A helical minibinder for an Algimonas response regulator

The starting design was an 87-residue minibinder that lay against a response regulator from Algimonas, mainly through its third helix, with help from its first.

Target sequence: MARVWSPLATGDIIMTEDAADLGNKRIRVLVVEDEPLIAFDLISEIESGNHDVVGQCATAAKAISLAETLKPDIIVMDIGLMGQADGLDAAREIRTRFGIGCIFVSATLDRVAPEQWHEIDPVALIRKPYRDDALDKAISRAVTG

Starting design: SLAELAIKHFEKFMEEVAGAEQRLIKLGDEEALALYRKYMKEIAEGIEKLKKFIKDNGGYEEFLRIFRIAKIAENRILLIIEEAKKQ

Modelled complex:
Amino acid sequence: MARVWSPLATGDIIMTEDAADLGNKRIRVLVVEDEPLIAFDLISEIESGNHDVVGQCATAAKAISLAETLKPDIIVMDIGLMGQADGLDAAREIRTRFGIGCIFVSATLDRVAPEQWHEIDPVALIRKPYRDDALDKAISRAVTG
Amino acid sequence: SLAELAIKHFEKFMEEVAGAEQRLIKLGDEEALALYRKYMKEIAEGIEKLKKFIKDNGGYEEFLRIFRIAKIAENRILLIIEEAKKQ
């Protein structure tokens, strides 16, 4: 849940948006997933957490292109074993070129050496299956730091 | 269509995890078994609702609601199975 700005500084209340939006910053998310049903599942889950999926694509190359044009706040990458290496390379390039971090969602995250994860600097690594709120918490944490 | 893909996906999933029931019975974890059966029933109901959705040419919001319930149940079954492997 996004933090609500304090109207508590009452005579000094700090308001930047309308009251409905102040504590609920919507995070702009790019989804990378090559299976249509899995992409739909991710999109529906992310949007149920009051975030905006601003794009979806099926390939690492398109992820780089869309990161540049859409400038999402974060990328959620669910590329299976066949696309894992390309996904790692894309995440590295997107971080380096645009400063945008990735959350990886995968059943096989253990197959990547810790040194490789350090170089990529992912926002989070989420192993499937995961708890109902794990992805939403990871996305929200990316904003708060 | 996404509904047809979802039906095929959920049917395949139910087949893949059907053996977990016997493993949960042998472990004697009555709470996990009850939850497994509940979520399997929810998925089966989801499949039937998706079949009706296709027949009725239903809308996006109806599909989303049906799909999310079944997908949550699927994820919870996977968590039950993962926990059972630790025993």
């Amino acid at each position: 849940m996004a933090r609500v700005w304090s109207p508590l500084a009452t005579g000094d209340i700090i308001m930047t948006e309308d009251a409905a939006d102040l504590g609920n910053k919507r995070i702009r998310v790019l989804v990378v997933e090559d299976e249509p049903l899995i992409a739909f599942d991710l999109i529906s889950e992310i949007e149920s957490g009051n975030h905006d999926v601003v794009g979806q694509c099926a390939t690492a190359a398109k992820a780089i292109s869309l990161a540049e044009t859409l400038k999402p706040d974060i990328i959620v990458m669910d590329i299976g074993l066949m696309g894992q290496a390309d996904g790692l390379d894309a995440a590295r390039e997107i971080r380096t070129r645009f400063g945008i971090g990735c959350i990886f969602v995968s059943a096989t995250l253990d197959r990547v050496a810790p040194e490789q994860w350090h170089e990529i600097d992912p926002v989070a690594l989420i192993r499937k299956p995961y708890r109902d709120d794990a992805l939403d918490k990871a996305i929200s944490r990316a904003v708060t730091g | 269509s996404l509904a047809e893909l979802a039906i095929k996906h959920f049917e395949k999933f139910m087949e893949e995890v059907a053996g977990a029931e016997q493993r949960l019975i042998k472990l004697g974890d009555e709470e996990a078994l009850a939850l497994y059966r509940k979520y399997m029933k929810e998925i089966a109901e989801g499949i039937e609702k998706l079949k009706k959705f296709i027949k009725d040419n239903g809308g996006y919001e109806e599909f989303l609601r049906i799909f999310r319930i079944a997908k949550i149940a699927e994820n919870r079954i996977l968590l039950i199975i993962e926990e059972a492997k630790k025993q």

Binder residues Leu2, His9, Tyr60, Phe63, Leu64 and Phe67 covered Leu37 and Phe40 on a target helix. Further along that helix, the binder's Lys71 formed a salt bridge with Asp41, and its Arg68 rested against Ser44 and Glu45. Binder residues Asn75, Arg76, Leu78, Leu79 and Glu82 met the target loop running from Pro129 to Asp132. All structures and outcomes described here were predicted by computation, and none was checked by experiment.

In the first round, Leu64Phe + Leu79Ile was predicted to impair binding. Phe64 kept the contact with the target's Phe40 and added Ser44, while Ile79 held Pro129 but lost Tyr130. The shorter reach of isoleucine may have mattered, though the two mutations could not be judged separately.

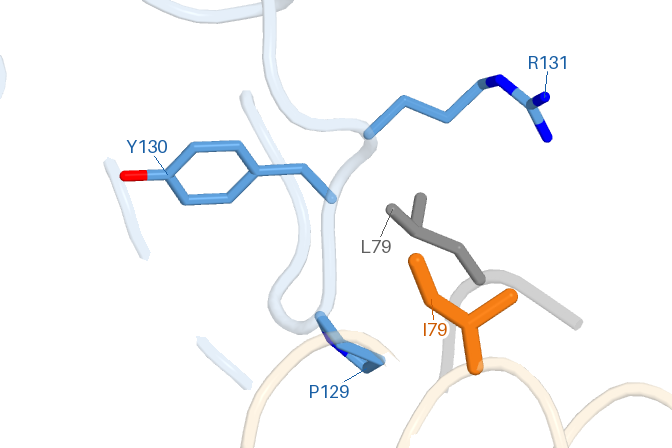
Leu79Ile beside target Pro129, Tyr130 and Arg131, with the old side chain gray, the new one orange and target residues blue. Here and below, any dashes link polar atoms that lie close in one sampled model; some don't hold up in repeat predictions, and the text doesn't count them.

Leu78Phe lowered predicted affinity sharply. Leucine had rested against the target's Pro129, and the variant could not be placed reliably. A rigid aromatic ring may have been too bulky for that spot.

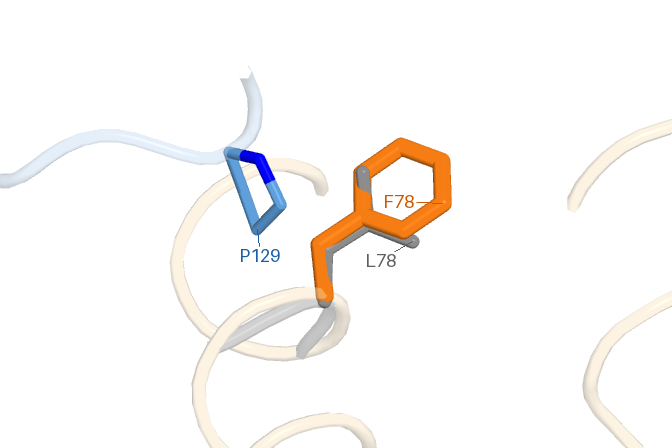
Leu78Phe near target Pro129, with the variant laid onto the earlier design's pose.

Arg76Gln came out behind in the prediction. Arginine had formed a salt bridge with Asp132 in the target loop, whereas the shorter, neutral glutamine found no lasting partner.

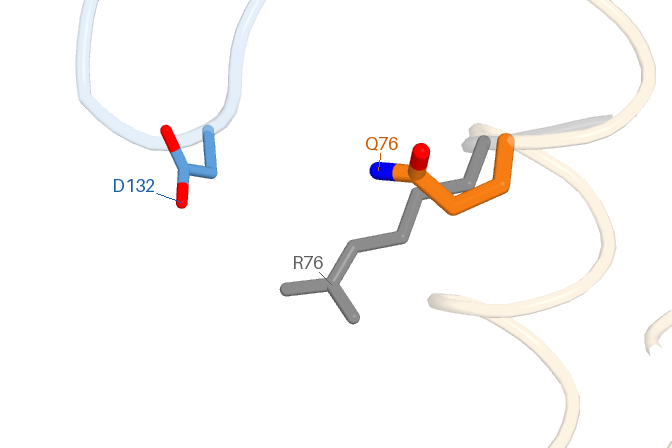
Arg76Gln near target Asp132.

At the same position, Arg76Tyr was predicted to weaken binding. Tyrosine could not reproduce the salt bridge, and the variant's placement was uncertain. Both replacements suggested that the target's Asp132 favored a positive partner.

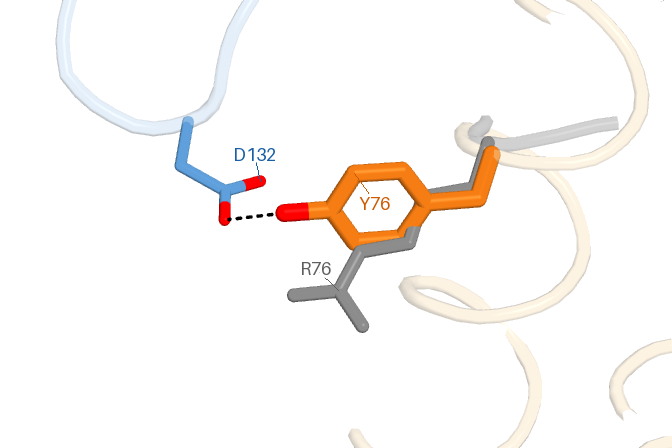
Arg76Tyr near target Asp132.

With Lys71Phe, predicted affinity decreased greatly. Lysine had both lain against the target's Asp41 and paired with its charge. No dependable arrangement emerged for the variant, plausibly because a nonpolar ring offers a carboxylate little in exchange for displaced water.

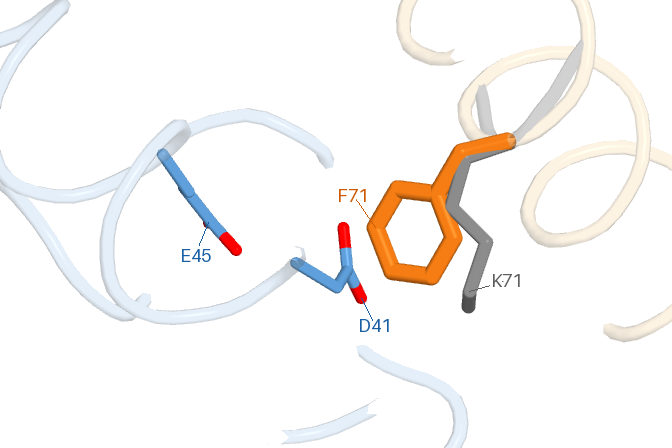
Lys71Phe near target Asp41 and Glu45, with the variant laid onto the earlier design's pose.

Leu64Lys was predicted to improve binding and replaced the starting design as the running best. Leucine had touched only the target's Phe40. Lysine kept that contact, added Ser44 and formed a salt bridge with Glu47. Its hydrocarbon stem and charged tip seemed suited to this border between nonpolar and acidic surface.

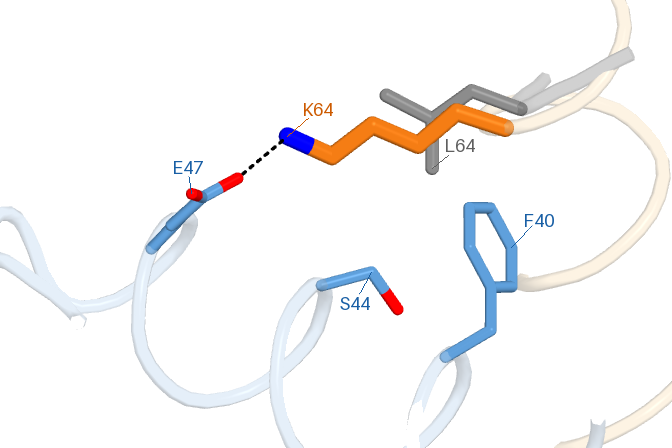
Leu64Lys with target Phe40, Ser44 and Glu47.

Lys64Phe then came out behind in the prediction. Phenylalanine still touched the target's Phe40 and Ser44, but the bridge to Glu47 was gone, pointing to the charge as the source of lysine's advantage.

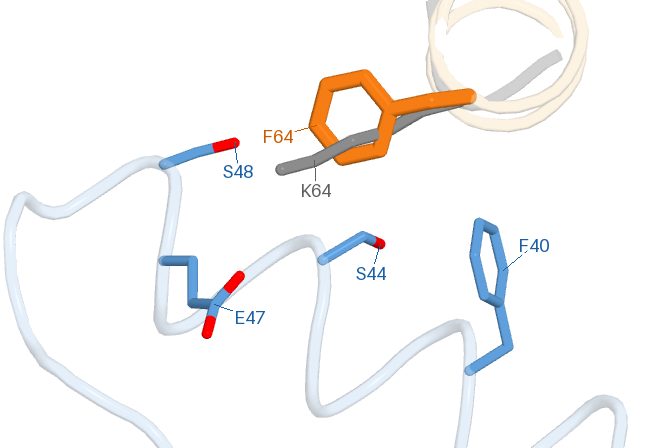
Lys64Phe with target Phe40, Ser44, Glu47 and Ser48.

Phe67Tyr was predicted to impair binding severely. Tyrosine met the same target residues as phenylalanine, Leu37, Phe40 and Asp41, although the binder's Lys64 lost touch with Ser44. These contacts hardly explained so large an effect; the added hydroxyl may have been difficult to accommodate in the middle of the patch.

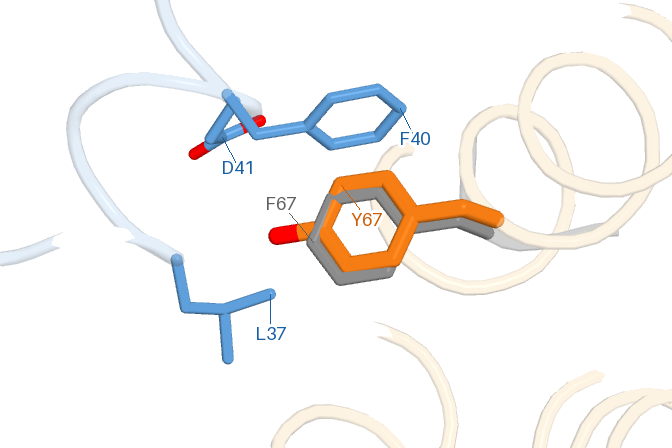
Phe67Tyr with target Leu37, Phe40 and Asp41.

Leu5Gln, in the binder's first helix, increased predicted affinity and was carried forward. Leucine had only grazed the target's Leu37, and glutamine brushed both Pro36 and Leu37. Elsewhere, the binder's Arg68 gained a salt bridge with Asp41. A polar residue may suit this rim position, or the benefit may have been indirect.

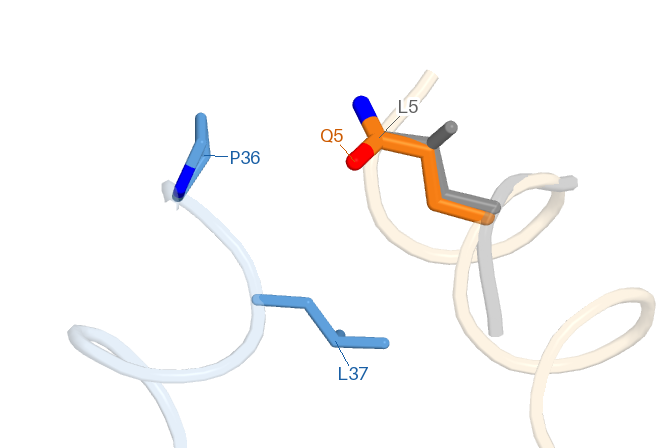
Leu5Gln beside target Pro36 and Leu37.

His9Lys + Arg68Lys came out far behind in the prediction. Lys9 touched the target's Leu37 as histidine had. Lys68, however, gave up arginine's bridge to Asp41 and its contacts with Ser44 and Glu45, making only a hydrogen bond to Ser48. Arginine's broad guanidinium group can engage several partners at once, and its loss was the likelier cause, though neither mutation was tried alone.

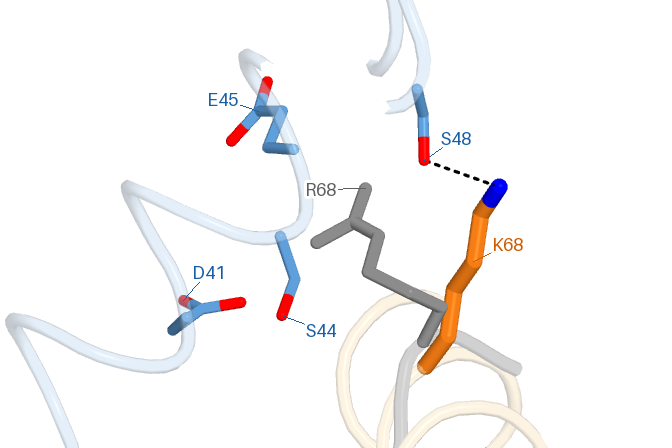
Arg68Lys with target Asp41, Ser44, Glu45 and Ser48.

Phe63Leu was predicted to strengthen binding and joined the running best. Both side chains lay against the target's Phe40, and the binder's Leu2 actually lost its contact with Leu37. The contacts did not account for the gain, although leucine may have fitted more easily beside the target's ring.

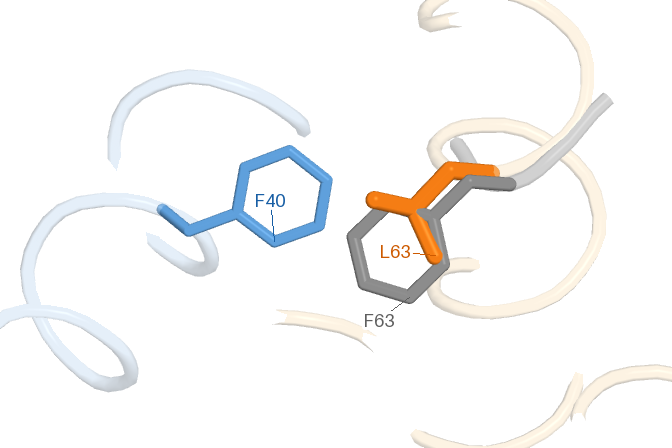
Phe63Leu against target Phe40.

Predicted affinity decreased with Leu63Met + Lys64Asn. Both new residues touched the target's Phe40, but asparagine lost Ser44 and the bridge to Glu47. The binder's Leu2 regained Leu37, and its Asn75 recovered a hydrogen bond to the Tyr130 backbone, evidently without making up the difference. The result fitted a preference for lysine at 64 and left methionine's effect unresolved.

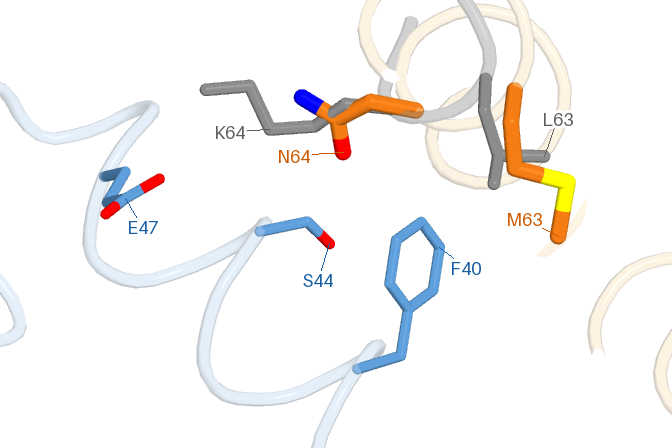
Leu63Met + Lys64Asn with target Phe40, Ser44 and Glu47.

Leu35Arg + Ile72Thr came out ahead in the prediction, and both mutations were kept. Position 35, in the binder's second helix, had no persistent contact with the target before or after, and Thr72 merely skimmed Asp132, as isoleucine had. The binder's Arg68 gained hydrogen bonds to Ser44 and the Asp41 backbone, and its Leu2 returned to Leu37. The pair may have subtly adjusted how the binder sat, but neither mutation could be credited alone.

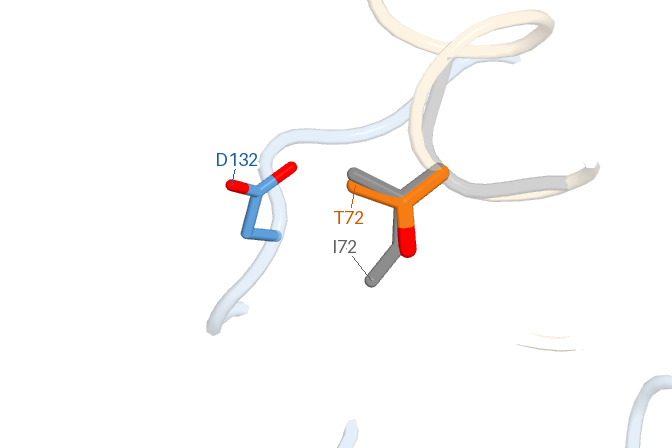
Ile72Thr near target Asp132.

Lys64Glu was predicted to weaken binding greatly. Glutamate touched the target's Phe40 and Ser44, but it put a negative charge close to Glu47, where lysine had formed a salt bridge. The binder's Tyr60 also lost a hydrogen bond it had been making to Glu47. Repulsion would explain why this change cost more than the neutral replacements.

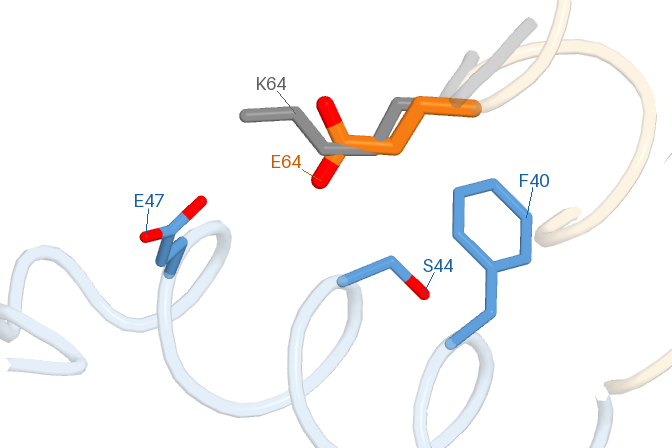
Lys64Glu with target Phe40, Ser44 and Glu47.

Asn75Pro brought a steep decrease in predicted affinity. Asparagine by then made only glancing contact with the target's Pro129 and Tyr130, yet the variant had no reliable position on the target. Proline lacks the backbone hydrogen needed for helical hydrogen bonding and probably distorted the main binding helix.

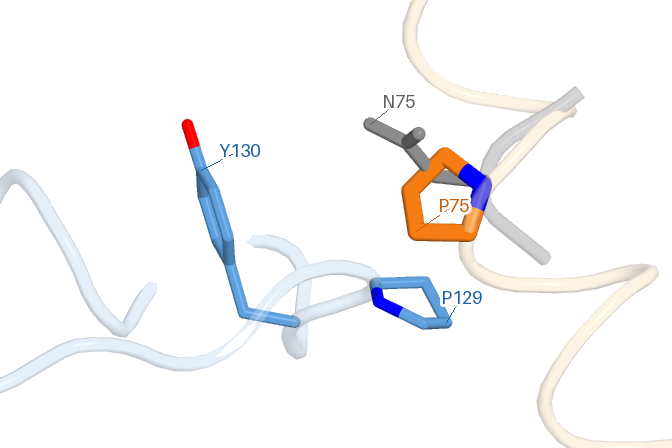
Asn75Pro near target Pro129 and Tyr130, with the variant laid onto the earlier design's pose.

Leu63Glu + Lys64Asp was predicted to impair binding heavily. The original residues had supplied contacts with the target's Phe40 and Ser44 and the bridge to Glu47; the variant could not be positioned with confidence. A carboxylate against the aromatic ring and another near Glu47 could each have contributed.

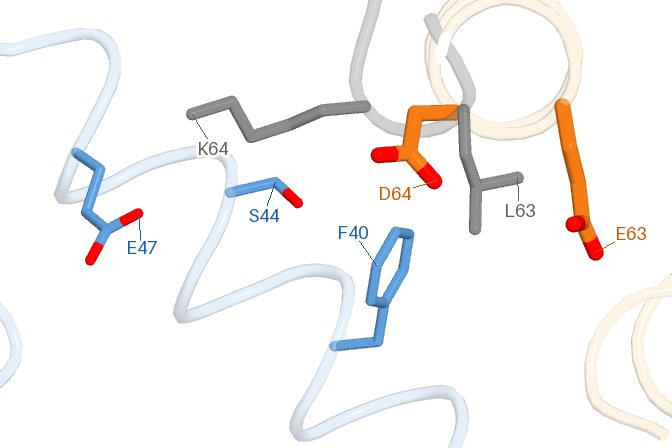
Leu63Glu + Lys64Asp near target Phe40, Ser44 and Glu47.

In the prediction, Phe67Ser + Lys71Tyr came out far behind. Serine retained only the target's Phe40, giving up Leu37 and Asp41. Tyr71 touched both of those but could form no salt bridge. The binder's Arg68 also lost its hydrogen bonds and a bridge to Glu45, while Asn75 regained its bond to the Tyr130 backbone. Moving the aromatic ring one turn along the helix apparently replaced neither the original packing nor the charge pair.

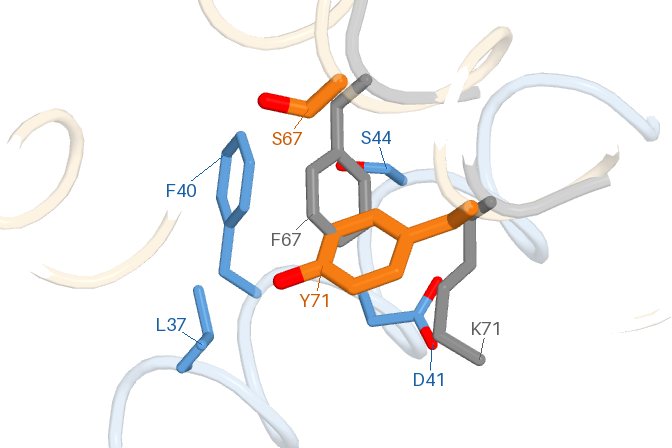
Phe67Ser + Lys71Tyr with target Leu37, Phe40, Asp41 and Ser44.

Thr72His + Glu82Leu was predicted to weaken binding. Histidine lay more fully against the target's Asp132 than threonine had and hydrogen-bonded to it. Leu82, however, lost glutamate's contact with Pro129 and its salt bridge to Arg127, on a target strand. That loss may have outweighed the new bond, though the mutations were not separated.

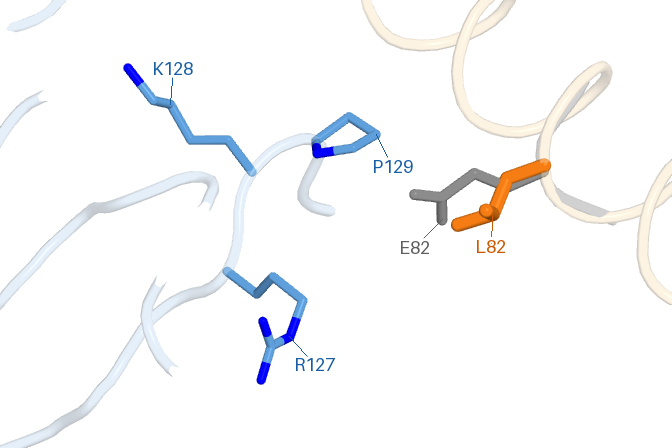
Glu82Leu near target Arg127, Lys128 and Pro129.

The best design overall carried Leu5Gln + Leu35Arg + Phe63Leu + Leu64Lys + Ile72Thr. It came out far ahead of the starting design in the prediction, and its interface was modelled with confidence.

Final design: SLAEQAIKHFEKFMEEVAGAEQRLIKLGDEEALARYRKYMKEIAEGIEKLKKFIKDNGGYEELKRIFRIAKTAENRILLIIEEAKKQ

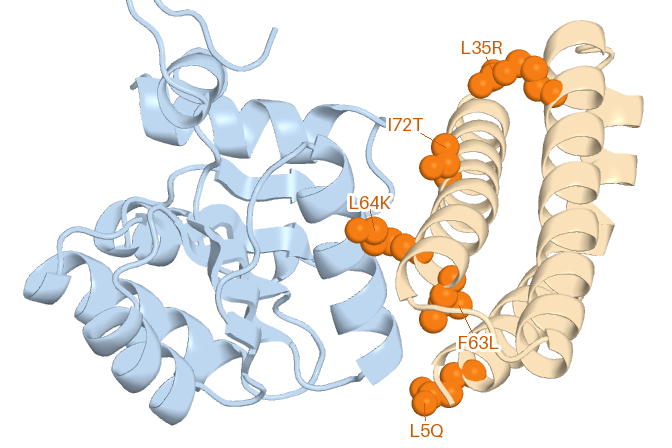
The whole final complex, with the target pale blue, the binder pale orange and side chains that differ from the start as orange spheres.

The predictions favored a binder that covered the target's Leu37 and Phe40 with closely fitted nonpolar side chains: phenylalanine at 67 and leucine at 63, surrounded by Leu2, Gln5, His9 and Tyr60. Beside that patch, they favored positive charges facing the target's acidic residues, with Lys64 at Glu47, Arg68 at Asp41 and Glu45, Lys71 at Asp41 and Arg76 at Asp132. At the far end, the preferred design set Leu78 and Leu79 against the target's Pro129 and Glu82 against its Arg127. By the same predictions, the changes to avoid were negative charge at binder position 64, neutral replacements for the salt-bridging residues, tyrosine at 67, phenylalanine at 78 and proline within the binding helix.